A phenylalanine on a short helix, with arginines close by, marks the binding site on this target, a DUF1636 family protein from Roseibium. The binder is a 68-residue miniprotein. All structures and binding effects described here are computed by a model, and none is an experimental finding.

Target sequence: MPVYLHLCSTCDAGRSQEDLMLMQRTFAQARLPRPVTVLTQPCMNVCSEPVTLSLQGQGLATCIFSGVQVEKDIDDLVATVRCWVEAPAGWIDNALACGRLRFCLKARVPALPEAR

Starting binder: GFEQFPKHVQELMLASFARMREYAKQGDEKAVNNTIMDFSMQISDKDKRKYLDLIPELFEEVLAELAN

Predicted starting complex, target first:
């Protein structure tokens, strides 16, 4: 089952295309336990602090991060997504590996209970 | 420094540091780091936008203190 990484594409002065391409290349090569699809979203209306992105996957908590500096933070982002897909129900409970992303978390919503 | 932050940000940081120290005494490293994420969700967007580049250094000083 793939998971989704949604990058906000609103008004970031031409940087969003470069960020998208970097994320797509990086996650294609990251060898994570689940396939990662990186998409853009026109506006999530979540915070004015660019860059905003969200993690969404079936059976996983939904997380929203803001203030991410995609190029600078790319390694921490990969580590965060790894922690997320490996955590029970996507609830990151050991944030040490997340690096700077620990300071970027804006919200998280628990996963829906899974059917047996 | 720490004194450059508004008082409400200082109070939130101090509360977070106290919780990190308590969890470290209990040997709960996961809770220490989760306290950082809790702080991130509690700080307002306005304060985060203005101070986010400065705040991690102070938390890292506390983390380094706890590692010793």
């Amino acid at each position: 089952m793939p998971v989704y990484l949604h990058l906000c594409s609103t008004c970031d002065a031409g940087r969003s295309q470069e960020d998208l391409m970097l994320m797509q290349r990086t996650f294609a090569q990251a060898r994570l336990p689940r396939p990662v699809t990186v998409l853009t979203q026109p506006c999530m209306n979540v915070c004015s602090e660019p860059v905003t992105l969200s993690l969404q996957g079936q059976g996983l908590a939904t997380c929203i991060f803001s203030g991410v500096q995609v190029e600078k933070d790319i390694d921490d982002l990969v580590a965060t997504v790894r922690c997320w897909v490996e955590a029970p129900a996507g609830w990151i409970d050991n944030a040490l590996a997340c690096g700077r992303l620990r300071f970027c978390l804006k919200a998280r919503v628990p996963a829906l209970p899974e059917a047996r | 420094g720490f004194e450059q932050f508004p008082k409400h940000v200082q109070e939130l940081m101090l509360a977070s540091f106290a919780r990190m120290r308590e969890y470290a005494k209990q040997g709960d490293e996961k809770a220490v780091n989760n306290t950082i994420m809790d702080f991130s969700m509690q700080i307002s967007d306005k304060d985060k936008r203005k101070y986010l580049d400065l705040i991690p250094e102070l938390f890292e000083e506390v983390l380094a203190e706890l590692a010793n």

That phenylalanine is the target's Phe103, and the binder faces it with its second and third helices. Each step alters the parent sequence, meaning the best design so far. All changes are in the binder, and the partners they contact belong to the target.

## Positions 49 and 55

What do p.Arg49Leu and p.Ile55Val do in the third helix? The pair is predicted to diminish binding and is dropped. Position 49 only grazes Ser48 and Glu49 with either side chain, while the shorter Val55 nearly loses the contact that isoleucine made with Phe103. The binder's Leu52 also leaves Phe103, and its Asp53 loses a salt bridge to Arg100. Thinner cover of the ring may contribute, though neither change is tested alone.

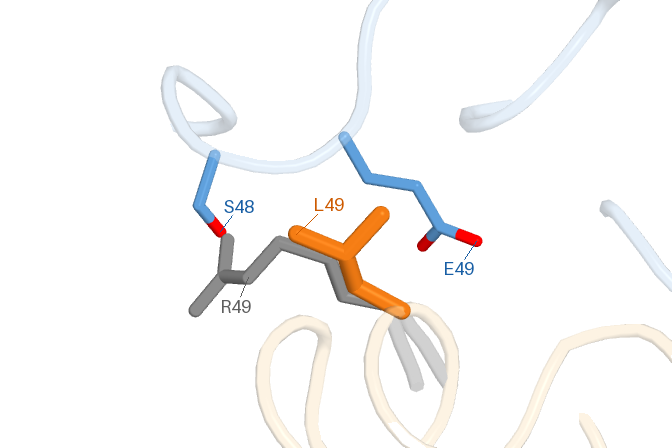
The p.Arg49Leu change near target Ser48 and Glu49, with the old side chain gray, the new one orange and target residues blue. Each close-up shows one of several predicted models, with close polar atoms joined by dashes; the text counts only contacts that most of the models share.

## Position 36

Is p.Ile36Leu, a swap between isomers in the second helix, tolerated? The variant is expected to be a weaker binder, so the parent sequence stays. Ile36 rests against Arg102 and Phe103, but with leucine the model cannot place the binder reliably. The position of the side chain's branch may matter here.

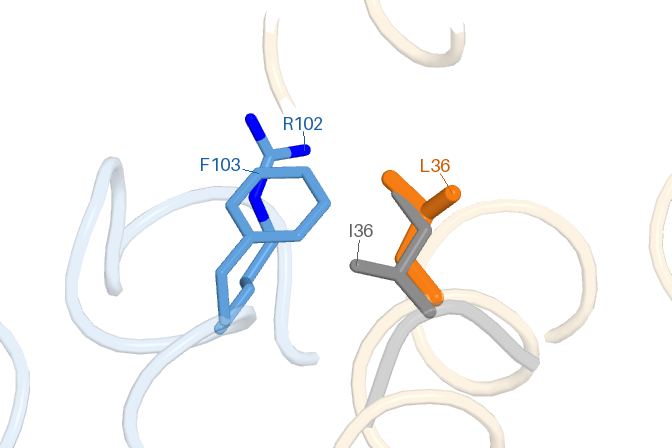
The p.Ile36Leu change beside target Arg102 and Phe103.

## Positions 34 and 45

What happens when p.Asn34Val and p.Asp45Leu make two polar positions hydrophobic? Predicted binding is essentially unchanged, and neither is kept. Val34 still touches Asp93 but cannot hydrogen-bond to its backbone as asparagine did. Leu45 trades a salt bridge with Lys106 for packing against Val46 and Lys106. Elsewhere, the binder's Lys48 gains hydrogen bonds to Ser66 and the Phe103 backbone, while the Leu52–Phe103 and Asp53–Arg100 contacts disappear. Gains and losses may cancel.

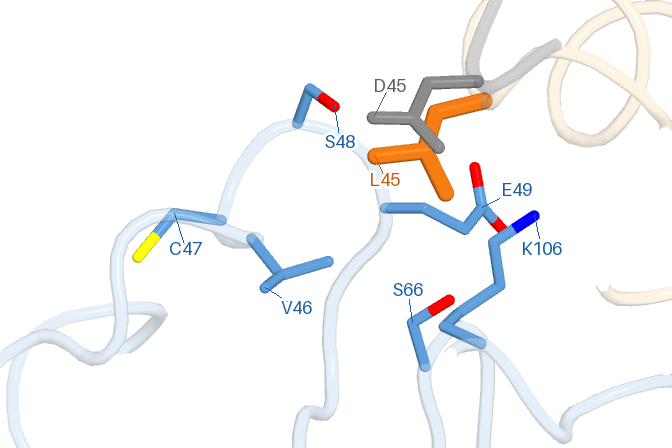
The p.Asp45Leu change with target Val46, Glu49 and Lys106.

## Positions 37 and 48

How does the binder fare with p.Met37Trp and p.Lys48Met? It is predicted to bind more weakly, and both are set aside. Met37 in the second helix lay against Ala95, Arg102 and Leu105, and Lys48 in the third against Glu49. The variant's placement is uncertain, so crowding by tryptophan and the loss of lysine's charge are only possible causes.

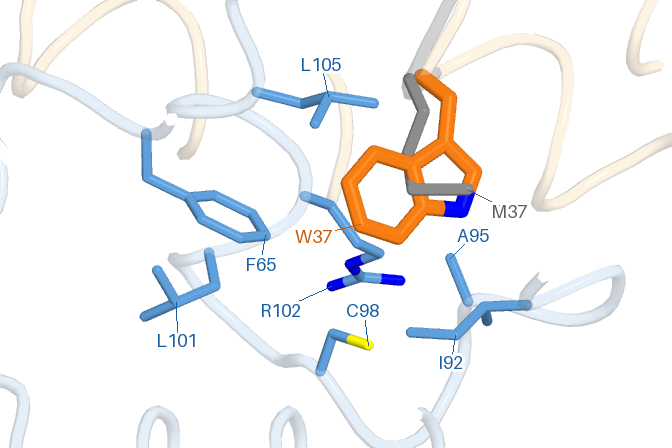
The p.Met37Trp change among target Ala95, Arg102 and Leu105.

## Positions 30 and 56

What follows from p.Lys30Asp together with p.Pro56Val? Predicted binding is improved, and both enter the parent sequence. Asp30 stays against the loop residues Asp93 and Asn94 but gives up lysine's salt bridge to Asp93. Val56 touches Phe103 as proline did. The binder's Lys48 gains a hydrogen bond to Ser66, while its Leu52 slips off Phe103. These contacts offer no clear explanation. Removing proline could steady the third helix, but that effect is not isolated.

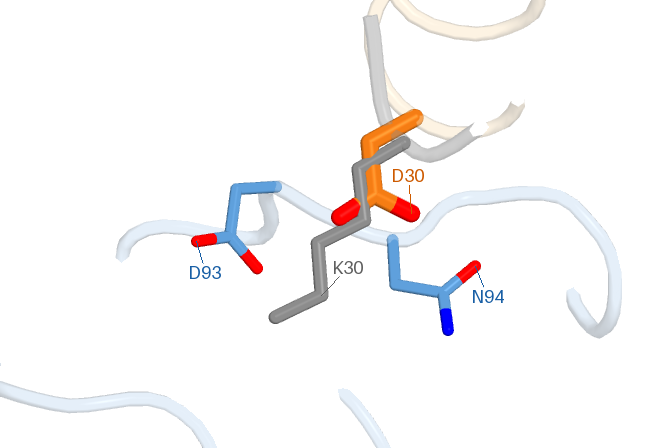
The p.Lys30Asp change beside target Asp93 and Asn94.

## Position 30

Does reversing the charge with p.Asp30Arg matter? The change is predicted to boost binding and is carried forward. Aspartate touched both Asp93 and Asn94, whereas arginine leans on Asn94 and forms no salt bridge. The benefit may come from removing a negative charge next to the target's Asp93.

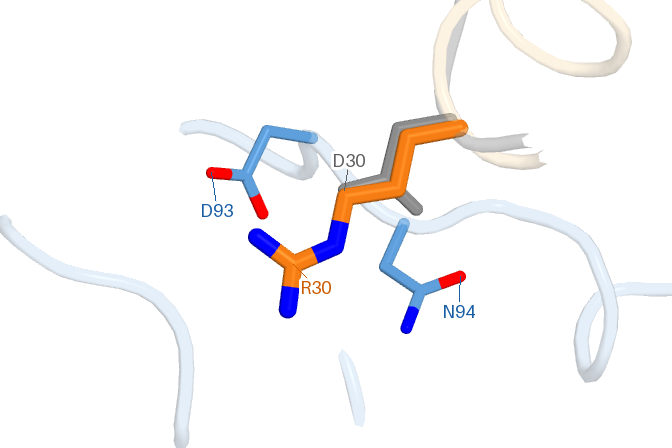
The p.Asp30Arg change with target Asp93 and Asn94.

## Positions 33 and 52

What comes of combining p.Asn33Ser and p.Leu52Tyr? The calculation strongly disfavors the pair, which is discarded. Asn33 in the second helix nestled against Ala95, Leu96 and Arg102 and hydrogen-bonded to that arginine. Leu52 only skimmed Glu49, Gly67, Arg100 and Phe103. No dependable arrangement emerges for the variant: serine may be too short, tyrosine too bulky, or both.

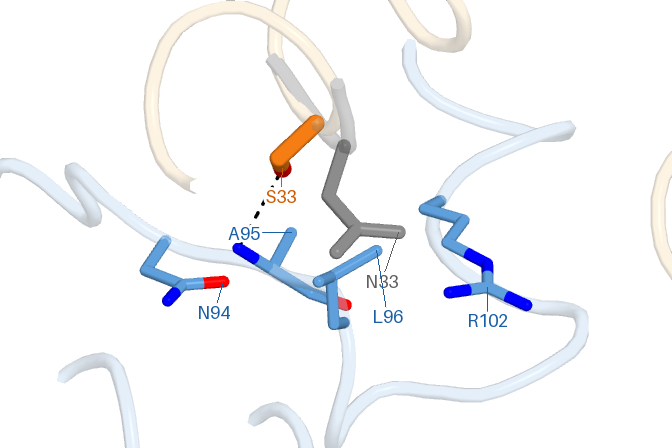
The p.Asn33Ser change near target Ala95, Leu96 and Arg102.

## Positions 30 and 41

How do p.Arg30Glu and p.Met41Leu affect the second helix's hold? Predicted binding is reduced, so the parent sequence stands. Where arginine touched Asn94, Glu30 brings a negative charge close to Asp93. Leu41 keeps methionine's contacts with Leu105, Lys106 and Ala107, and the binder's Ser40 gains a hydrogen bond to the Arg102 backbone. Repulsion is a plausible cause, although the leucine could also contribute.

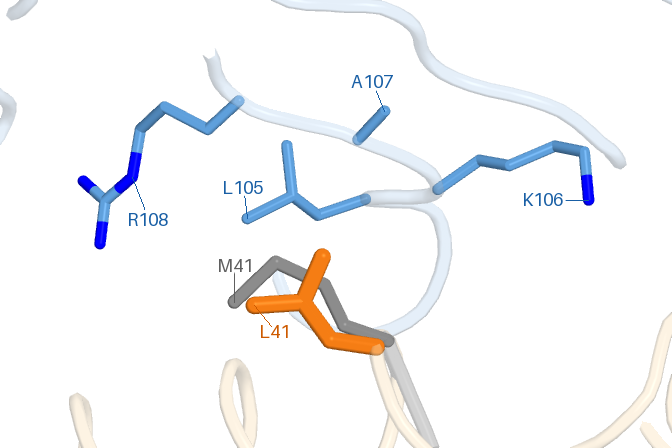
The p.Met41Leu change against target Leu105, Lys106 and Ala107.

## Position 33

What does p.Asn33Arg do on its own? This variant is expected to be a much weaker binder and is not kept. Asparagine fitted against Ala95 and Leu96 while hydrogen-bonding to Arg102, but with arginine the binder's position becomes doubtful. A long, positive side chain probably suits neither the space nor the neighboring target arginine.

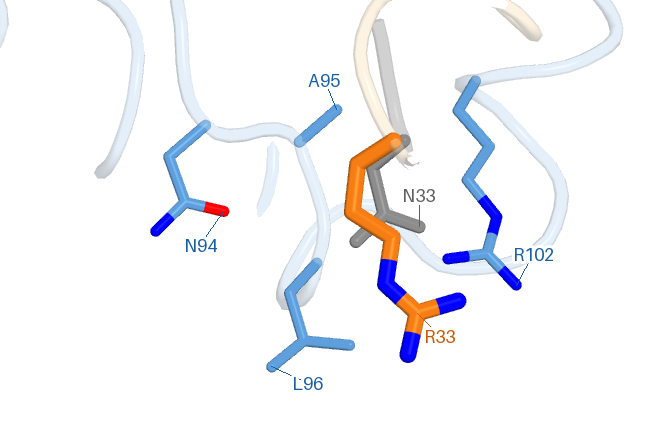
The p.Asn33Arg change with target Ala95, Leu96 and Arg102.

## Position 48

How does the third helix respond to p.Lys48His? The design is predicted to bind more tightly and becomes the parent sequence. Lysine touched Glu49 and Cys104 and hydrogen-bonded to Ser66 and the Cys104 backbone. Histidine instead hydrogen-bonds to Glu49 and the Phe103 backbone, lying against Glu49 and Lys106. The binder's Leu52 also settles back onto Phe103. A compact ring with two polar nitrogens seems well suited to bridging these parts of the target.

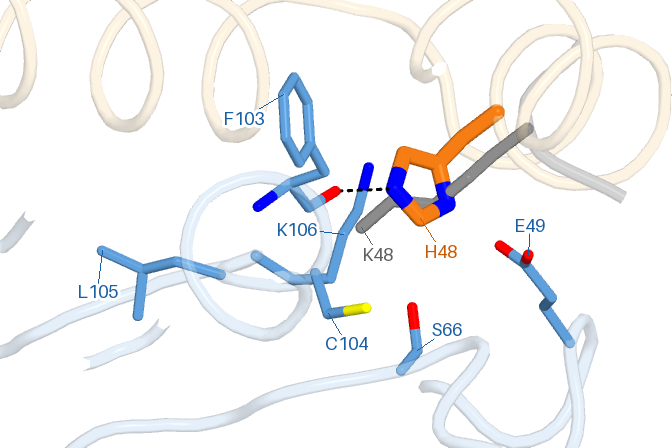
The p.Lys48His change among target Glu49, Ser66, Phe103, Cys104 and Lys106.

## Positions 52 and 59

What is the effect of p.Leu52Val with p.Phe59Tyr, both in the third helix? They are predicted to diminish binding sharply, and neither is retained. Val52 keeps Phe103 but loses leucine's contact with Gly67. Tyr59 keeps Phe103 and adds Arg102. The binder's Arg30 gains a hydrogen bond to the Asp93 backbone, while the Asp53–Arg100 salt bridge breaks. These modest shifts do not readily explain so large a drop.

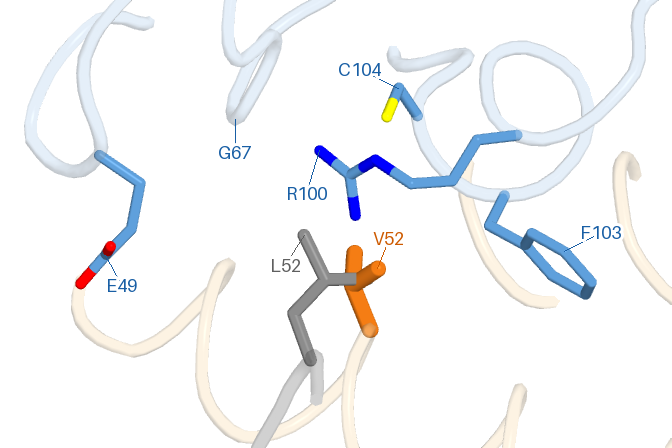
The p.Leu52Val change near target Gly67 and Phe103.

## Positions 40 and 56

How do the larger side chains of p.Ser40His and p.Val56Leu fare? Predicted binding is greatly reduced, leaving the parent sequence in place. Ser40 hydrogen-bonded to the backbone of Phe103 and Leu105, and both it and Val56 touched Phe103. The model finds no trustworthy fit for the variant. Serine's close approach to the backbone suggests little room for a ring, but either change could be responsible.

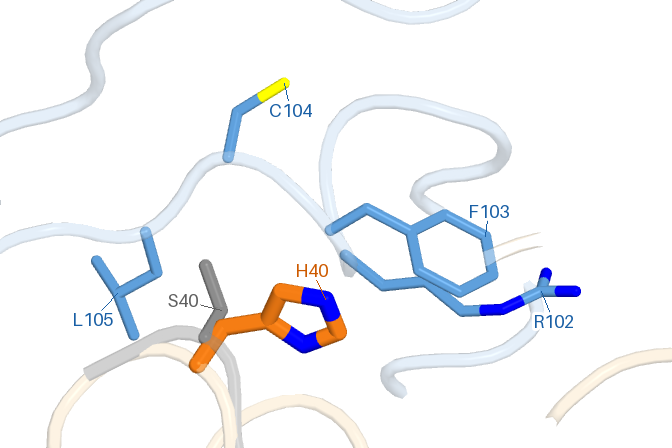
The p.Ser40His change beside target Phe103 and Leu105.

## Position 59

Can one ring stand in for another in p.Phe59His? The variant is predicted to bind far more weakly and is dropped. Histidine still meets Phe103, but the binder's Leu52 loses its packing there and its Asn33 no longer rests against Arg102. A smaller, more polar ring is probably a poorer partner for the target's phenylalanine.

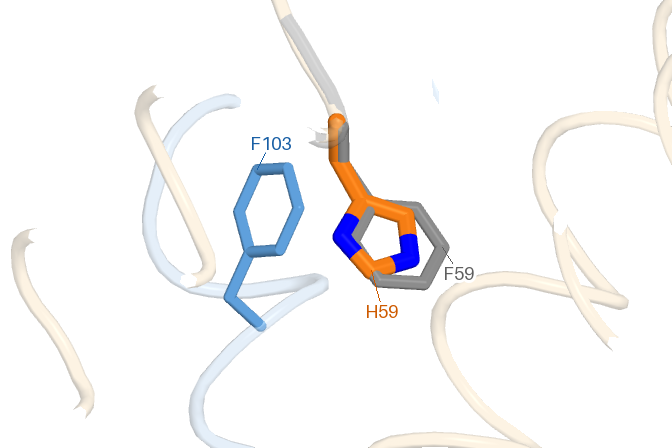
The p.Phe59His change next to target Phe103.

## Positions 56 and 59

What about p.Val56His paired with p.Phe59Trp? The combination is heavily disfavored by the calculation and goes no further. Both positions still touch Phe103, and His56 also reaches Arg100. However, packing is lost between the binder's Asn33 and Arg102, and between its His48 and Glu49. The added bulk may shift the binder, though the two effects cannot be separated.

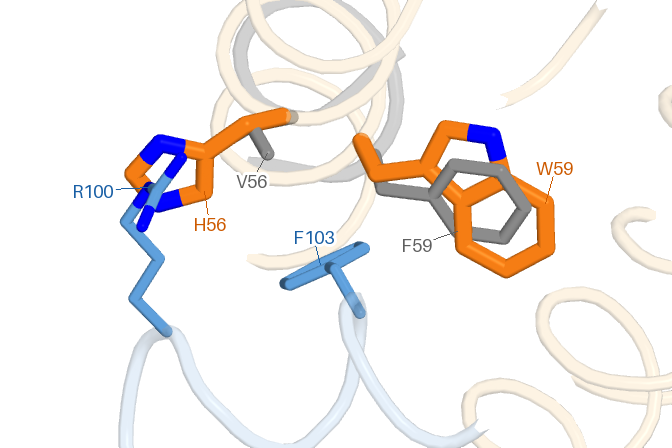
The p.Val56His and p.Phe59Trp changes with target Arg100 and Phe103.

## Position 30 again

What does the uncharged side chain of p.Arg30Met do? Predicted binding stays about level, and arginine is retained. Methionine only brushes Asp93 and Asn94, where arginine rested on Asn94, and the binder's Leu52 loses its packing against Phe103. Positive charge appears dispensable here, which fits the idea that arginine helped by displacing an acid.

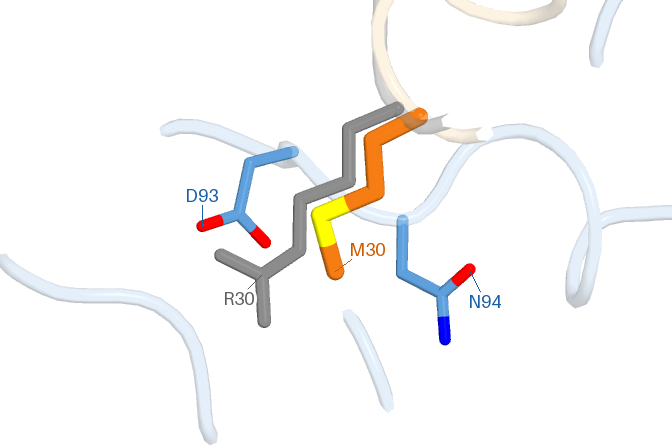
The p.Arg30Met change near target Asp93 and Asn94.

## Positions 37 and 45

What results from p.Met37Leu together with p.Asp45His? The design is expected to be a stronger binder, and both changes are kept. Leu37 preserves methionine's contacts with Ala95, Arg102 and Leu105. His45 replaces the salt bridge to Lys106 with packing against it and adds a hydrogen bond to Glu49. That bond or the less flexible leucine could help, but neither is tested alone.

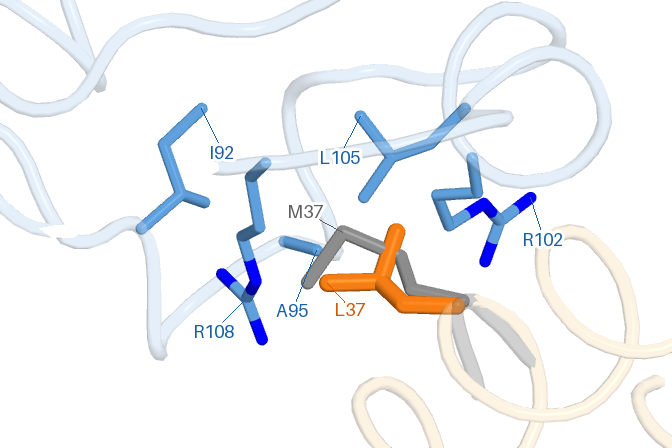
The p.Met37Leu change among target Ala95, Arg102 and Leu105.

## The resulting design

This design is the best overall, with a confidently modelled interface and predicted binding far better than at the start. It carries p.Lys30Arg, p.Met37Leu, p.Asp45His, p.Lys48His and p.Pro56Val.

Final binder: GFEQFPKHVQELMLASFARMREYAKQGDERAVNNTILDFSMQISHKDHRKYLDLIVELFEEVLAELAN

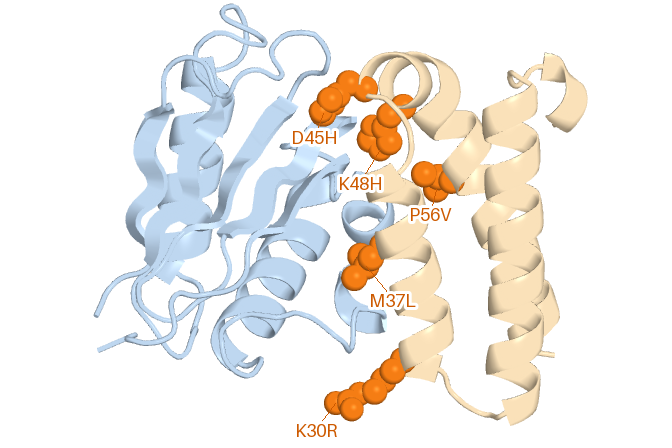
The whole final complex, with the target pale blue, the binder pale orange and side chains that differ from the start as orange spheres.

## What the target wants

The predictions favor a close-fitting hydrophobic collar around the target's Phe103, made of the binder's Ile36, Leu52, Val56 and Phe59. Every design that replaced Phe59 is predicted to bind much more weakly, and even leucine at 36 is disfavored. Medium-sized hydrophobic side chains at 37 and 41 cover Leu105 and its neighbors.

Around this core, the calculation favors compact polar residues: Asn33 bonding to Arg102, Ser40 to the target backbone, and His48 to Glu49 and the Phe103 backbone. His45 also bonds to Glu49, though its individual contribution is unknown. The binder's Asp53 and Glu60 pair with Arg100 and Arg102, and neither was varied.

At position 30, arginine and methionine do about equally well in the predictions, while an acid near the target's Asp93 looks best avoided. The same goes for arginine at 33 and, less certainly because they came with other changes, bulky rings at 37, 40, 52 and 56.